Client: The target is the sulfurtransferase-like selenium metabolism protein YedF from an Armatimonadota bacterium, with this sequence: MVEVKAVVVGSVGLGHGDEKLGGILLANFLRLLGERDSLPDYVILWNEGVKLALEDSMWINHLRNLESKGVRIILCRTCIEYFGLEGKTVVGEIGNMAQIQEILLKNVSLTV

The starting minibinder is: NQEEIARLERRYATFERNYNEYARVYEEARAQGKSEVVLRAIENLLGDLRDLLEQVAEELREAMQ

Backbone model:
Amino acid sequence: MVEVKAVVVGSVGLGHGDEKLGGILLANFLRLLGERDSLPDYVILWNEGVKLALEDSMWINHLRNLESKGVRIILCRTCIEYFGLEGKTVVGEIGNMAQIQEILLKNVSLTV
Amino acid sequence: NQEEIARLERRYATFERNYNEYARVYEEARAQGKSEVVLRAIENLLGDLRDLLEQVAEELREAMQ
Repeated sequence: MVEVKAVVVGSVGLGHGDEKLGGILLANFLRLLGERDSLPDYVILWNEGVKLALEDSMWINHLRNLESKGVRIILCRTCIEYFGLEGKTVVGEIGNMAQIQEILLKNVSLTV
Repeated sequence: NQEEIARLERRYATFERNYNEYARVYEEARAQGKSEVVLRAIENLLGDLRDLLEQVAEELREAMQ
């Protein structure tokens, strides 16, 4: 059985459309993800998704829970720099695009 | 210190603003007769925000001692 090892979040919500619904759905998704018996190895945050790792993020405790369970949260370096967030994220580790690409190409990956 | 207190106060204000906004979303959904599935999804996020508010309030108490 093939299991997803990397989950990519590229925005501050799930899907396109209603922003508030997207945020509600993202919170539920991350909570349930952290409750699984089998967790992904990675959660990758890129584009606006890096904002989930800020201390004032509504989703921060779900990310902390995932990290506490061994999930590696990878933050896109270019994205952090583009948004001026150096030193402002409180979970995860910085990764460049080469590292992120390696993870995505070598693993079963899901973009939500 | 004063920088930490100010930081925590800003975090609290952010979560409180979001809580109030999603509380309005919940009440509007209820008034419109949205299903229990929809209402529970919103309630879950409100619970998350309440937990965050409680966490920051505790950190603020500790910082002000």

Consultant: All structures and binding outcomes here are computed predictions, not measurements.

Client: What happens with R30K and V37T in the binder?

Consultant: This candidate is predicted to bind more tightly and becomes the parent sequence. Neither position, one on each binder helix, keeps a steady contact with the target before or after, so contacts don't explain the gain.

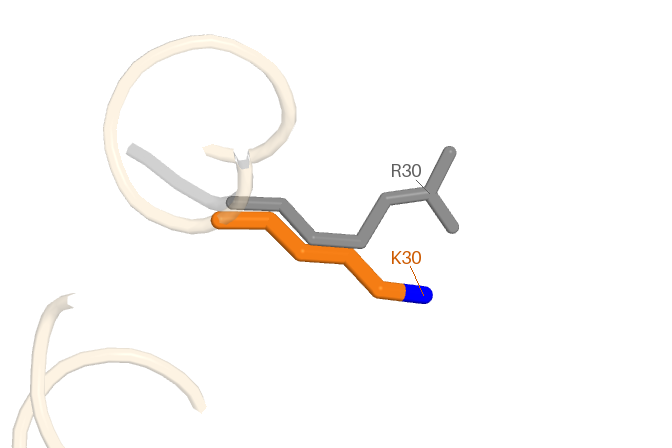
R30K, with no target residue near enough to draw; close-ups show old side chains in gray, new ones in orange and target residues in blue. Each close-up shows one of several predicted models, with close polar atoms joined by dashes; the text follows the consensus of the predictions, so the two can differ.

Client: What about R11Q with L52Y?

Consultant: The pair is predicted to impair binding severely, so the parent stays. On helix 1, Q11 keeps arginine's backbone hydrogen bond to target E55 but loses the salt bridge. On helix 2, L52 rests against target M58, while the larger Y52 also reaches I60 and N61 and adds backbone hydrogen bonds. Binder D48 meanwhile loses its packing against target H62. The new contacts may not repay the lost charge pair, or tyrosine may fit awkwardly.

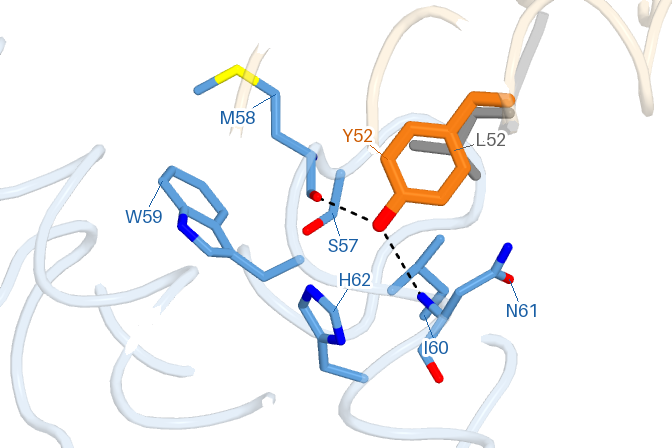
L52Y beside target residues S57 through H62.

Client: And A41D alone?

Consultant: It is computed to be favorable and is carried forward. A41, on helix 2, hydrogen-bonds to target N28 only through the backbone. Aspartate offers a side-chain acceptor well suited to an asparagine amide, and it bonds to N28 while binder N44 stops doing so. D41 is probably the better partner.

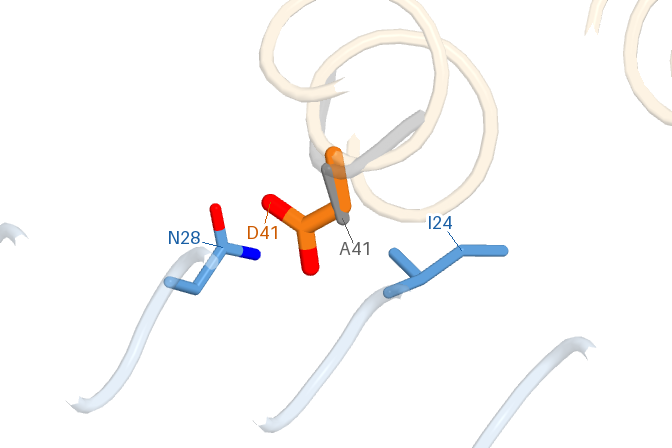
A41D with target I24 and N28.

Client: How do E21R, Y22M and Q55E fare together?

Consultant: That candidate is predicted to bind more weakly and is dropped. Binder E21 forms a salt bridge with target K20, whereas the like-charged R21 only grazes the area. Y22 spans target K20, I24 and M58, but the slimmer M22 reaches just I24. Position 55 keeps its hydrogen bond to target N61, which makes the two helix 1 substitutions the likelier causes.

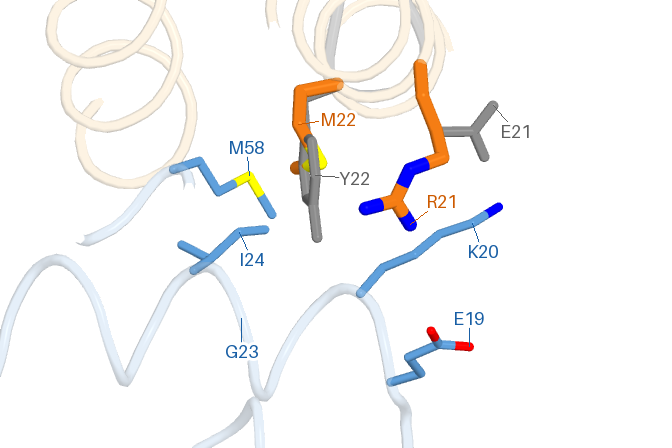
Y22M and E21R near target K20, I24 and M58.

Client: Suppose we combine R11Q, I42E and N44A.

Consultant: They are predicted to impair binding, and the parent stands. Q11 again forfeits the salt bridge to target E55. E42 still touches target I24, but puts a charge against a hydrophobic side chain that isoleucine should suit better. Position 44 is marginal either way. A new salt bridge from binder D48 to target R31 apparently doesn't compensate.

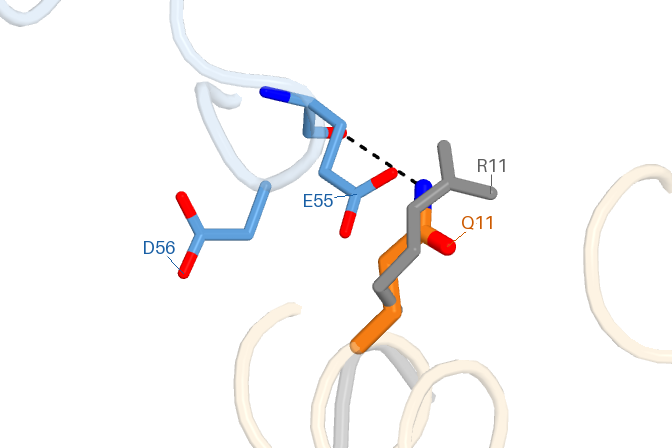
R11Q with target E55 and D56.

Client: What does A13E do?

Consultant: Predicted binding is essentially unchanged, and it isn't adopted. Neither alanine nor glutamate at this helix 1 position engages the target steadily.

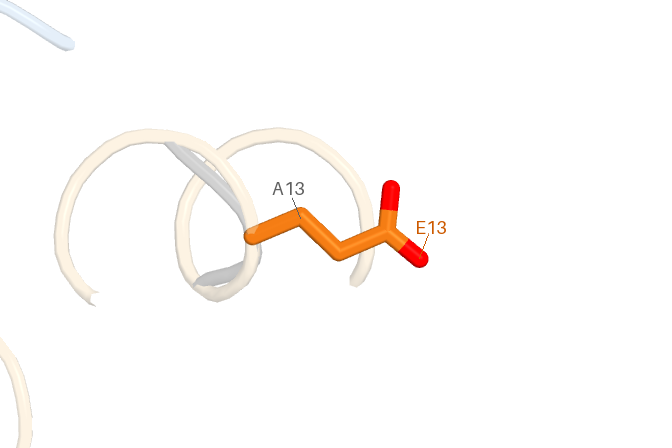
A13E, with no target residue close enough to show.

Client: How about N18R, I42V and Q55N?

Consultant: The set is computed to be unfavorable and is left behind. R18 still lies against target M58, and V42 against target I24. The clearest change is at binder position 55, where asparagine, one carbon shorter than glutamine, seems unable to hold the hydrogen bond to target N61. The other two substitutions may also contribute.

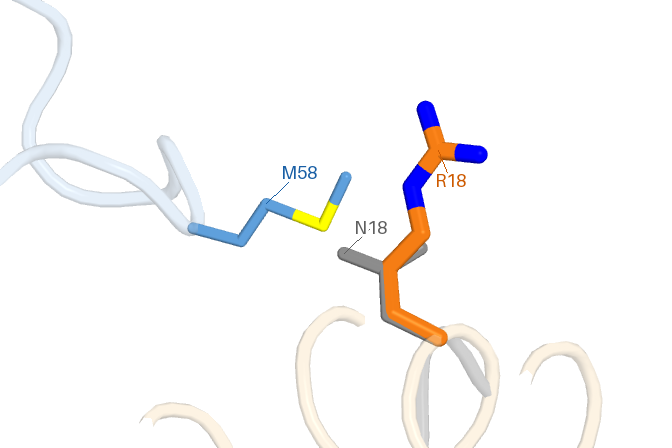
N18R next to target M58.

Client: What comes of R7Q, L45I and D48F?

Consultant: This candidate is predicted to bind far more weakly and is discarded. It has no reliable modelled placement, so only the old contacts can guide us. R7 pairs with target E55, L45 covers target I24 and M58, and D48 hydrogen-bonds to target H62. Glutamine lacks the charge, isoleucine branches differently, and phenylalanine's ring cannot make that bond. Any of these could matter.

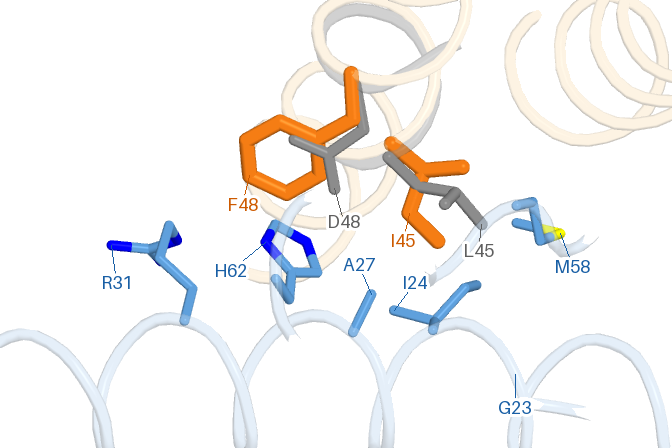
L45I and D48F among target I24, R31, M58 and H62.

Client: And R11Q together with L49N and L52K?

Consultant: These are computed to be strongly unfavorable, so the parent is retained. The model cannot settle on how this candidate docks. In the parent, both leucines sit against target M58, and polar or charged replacements plausibly spoil that hydrophobic cluster. Q11 also lacks the charge to pair with target E55.

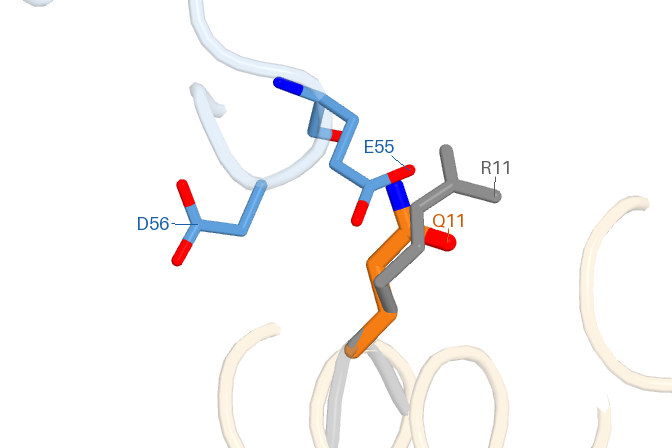
R11Q, overlaid on the parent's pose, with target E55 and D56.

Client: What about D41N, N44D and Q55Y?

Consultant: The combination is predicted to impair binding and isn't kept. N41 loses aspartate's hydrogen bond to target N28, Y55 loses glutamine's to target N61, and D44 only brushes target R31. Binder D48 gains a salt bridge to R31, but the two missing bonds seem to count for more.

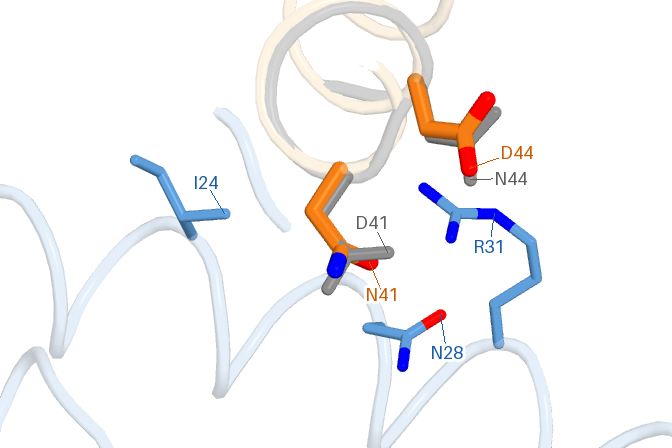
D41N and N44D near target I24, N28 and R31.

Client: Do R24E and G47A change anything?

Consultant: They are computed to be about neutral, and the parent stays. Neither binder position has a steady target contact, before or after. Elsewhere, the salt bridge from binder E21 to target K20 and the contact of binder L49 with target M58 fade, as does a like-charge approach of binder R11 to target R64. Individual contacts can evidently shift with little net effect.

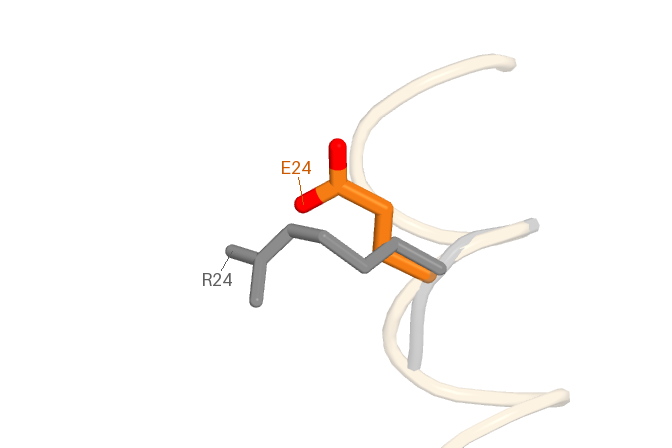
R24E, with no target residue within drawing range.

Client: How does F15Y with L49E turn out?

Consultant: It is predicted to bind much more weakly and is set aside. No trustworthy arrangement of the complex emerges. In the parent, F15 leans on target D56 and L49 on target M58. Burying glutamate beside methionine is likely to be costly, though tyrosine's added hydroxyl could also interfere.

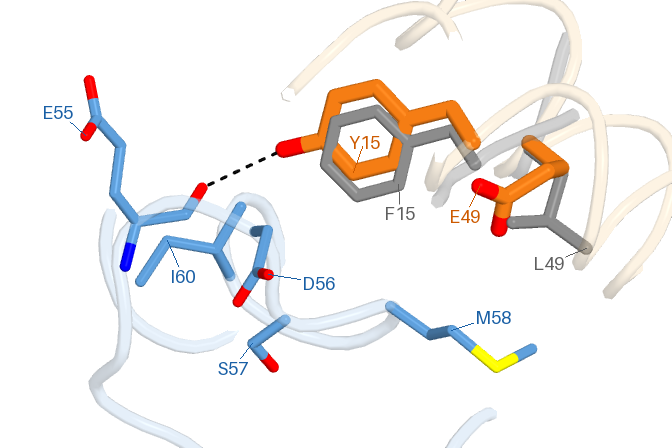
F15Y and L49E with target E55, D56, S57, M58 and I60.

Client: And G47A by itself?

Consultant: It leaves predicted binding about the same and isn't taken up. Alanine generally suits a helix better than glycine, but neither makes steady contact with the target here.

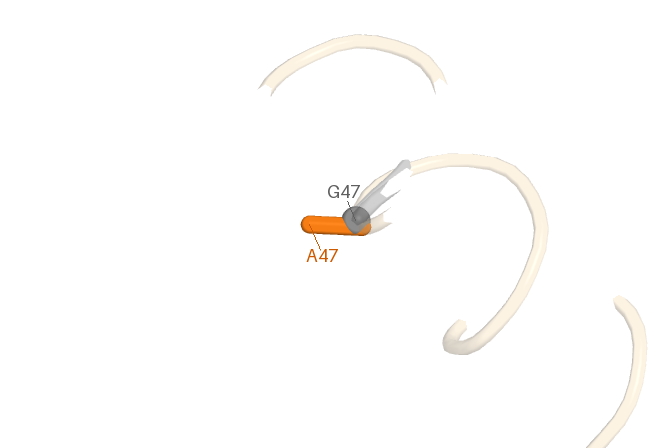
G47A, with no target residue nearby to draw.

Client: What is the effect of E21V and L52A?

Consultant: Together they are computed to be unfavorable, so the parent holds. V21 still touches target K20 but cannot form a salt bridge. L52 contacts target M58 and N61, while the small A52 scarcely reaches N61, and binder L45 also loses M58. Since the K20 bridge faded earlier without a net penalty, thinner packing around M58 is the more persuasive explanation.

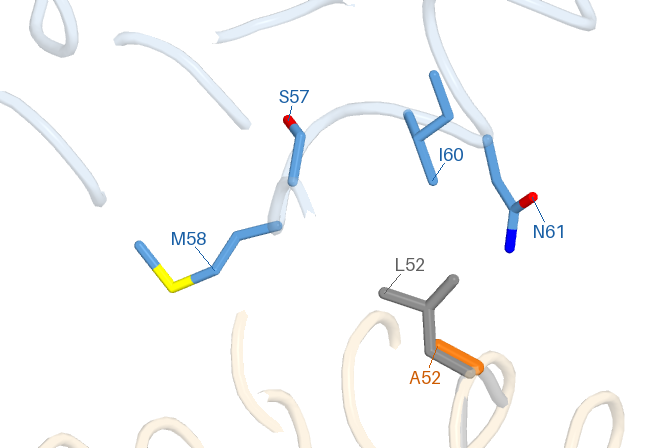
L52A with target S57, M58, I60 and N61.

Client: What about A6E, T37A and V56T?

Consultant: This candidate is predicted to bind more tightly and becomes the parent sequence. None of these binder positions contacts the target steadily, before or after. Elsewhere, binder R11 gains contact with target D56, loses its backbone hydrogen bond to E55 and no longer sits close to the like-charged R64. Binder F15 now reaches target S57. Helix 1 may be settling differently, but no single substitution can be credited.

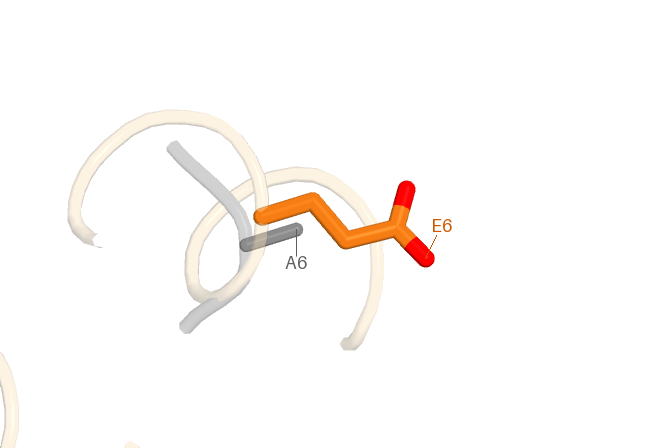
A6E, with no target residue close enough to draw.

Client: How do R11H, N18F and V25I do?

Consultant: They are predicted to impair binding greatly and are dropped. Histidine, shorter than arginine and mostly uncharged, touches target E55 and D56 without a salt bridge. F18 and I25 keep their contacts with target M58 and K20, respectively. Binder R7, T14 and F15 each lose a contact along the target's E55 to S57 loop, suggesting that the lost charge or added bulk loosens helix 1.

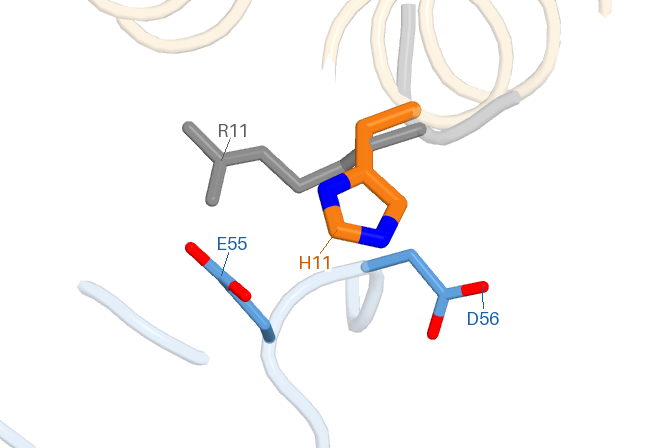
R11H with target E55 and D56.

Client: And D41A?

Consultant: That reversal is predicted to bind more weakly, so D41 stays. Aspartate both nestles against target N28 and hydrogen-bonds to it. Alanine leaves only a backbone bond, and binder N44 resumes bonding to N28. This mirrors A41D and supports a contribution from the aspartate side chain itself.

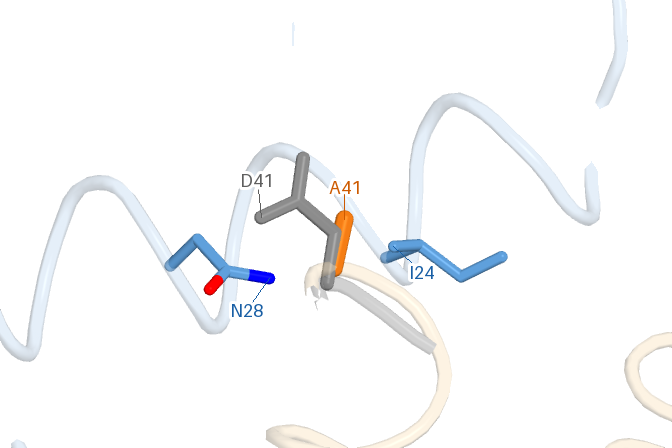
D41A with target I24 and N28.

Client: Which design is best overall, and what does this target want?

Consultant: The best is the current parent, predicted to bind far more tightly than the start, with a confidently modelled interface. It carries A6E, R30K, V37A, A41D and V56T: NQEEIERLERRYATFERNYNEYARVYEEAKAQGKSEAVLRDIENLLGDLRDLLEQTAEELREAMQ

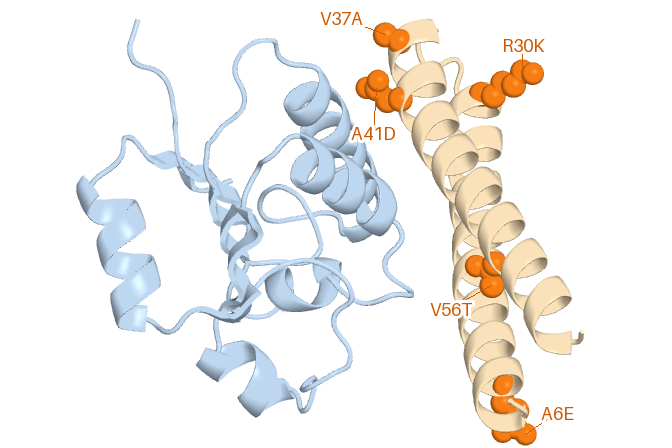
The whole final complex, with the target in pale blue, the binder in pale orange and side chains that differ from the start as orange spheres.

Consultant: The predictions favor hydrophobic cover for target I24 and M58, supplied by binder Y22, I42, L45, L49 and L52, with N18 alongside. They favor arginines at binder positions 7 and 11 facing target E55, with T14 and F15 against the same loop, and E21 and V25 beside target K20.

On helix 2, they favor polar side chains of the right reach: D41 for target N28, D48 for H62 and Q55 for N61. D41 has the cleanest evidence, because it is changed alone in both directions. The other preferences are inferred from contacts and combined substitutions.

The predictions argue against removing the positive charge at binder position 11, putting polar or charged groups in place of the leucines around target M58, making position 52 much smaller or larger, and giving up the hydrogen bonds to target N28 and N61.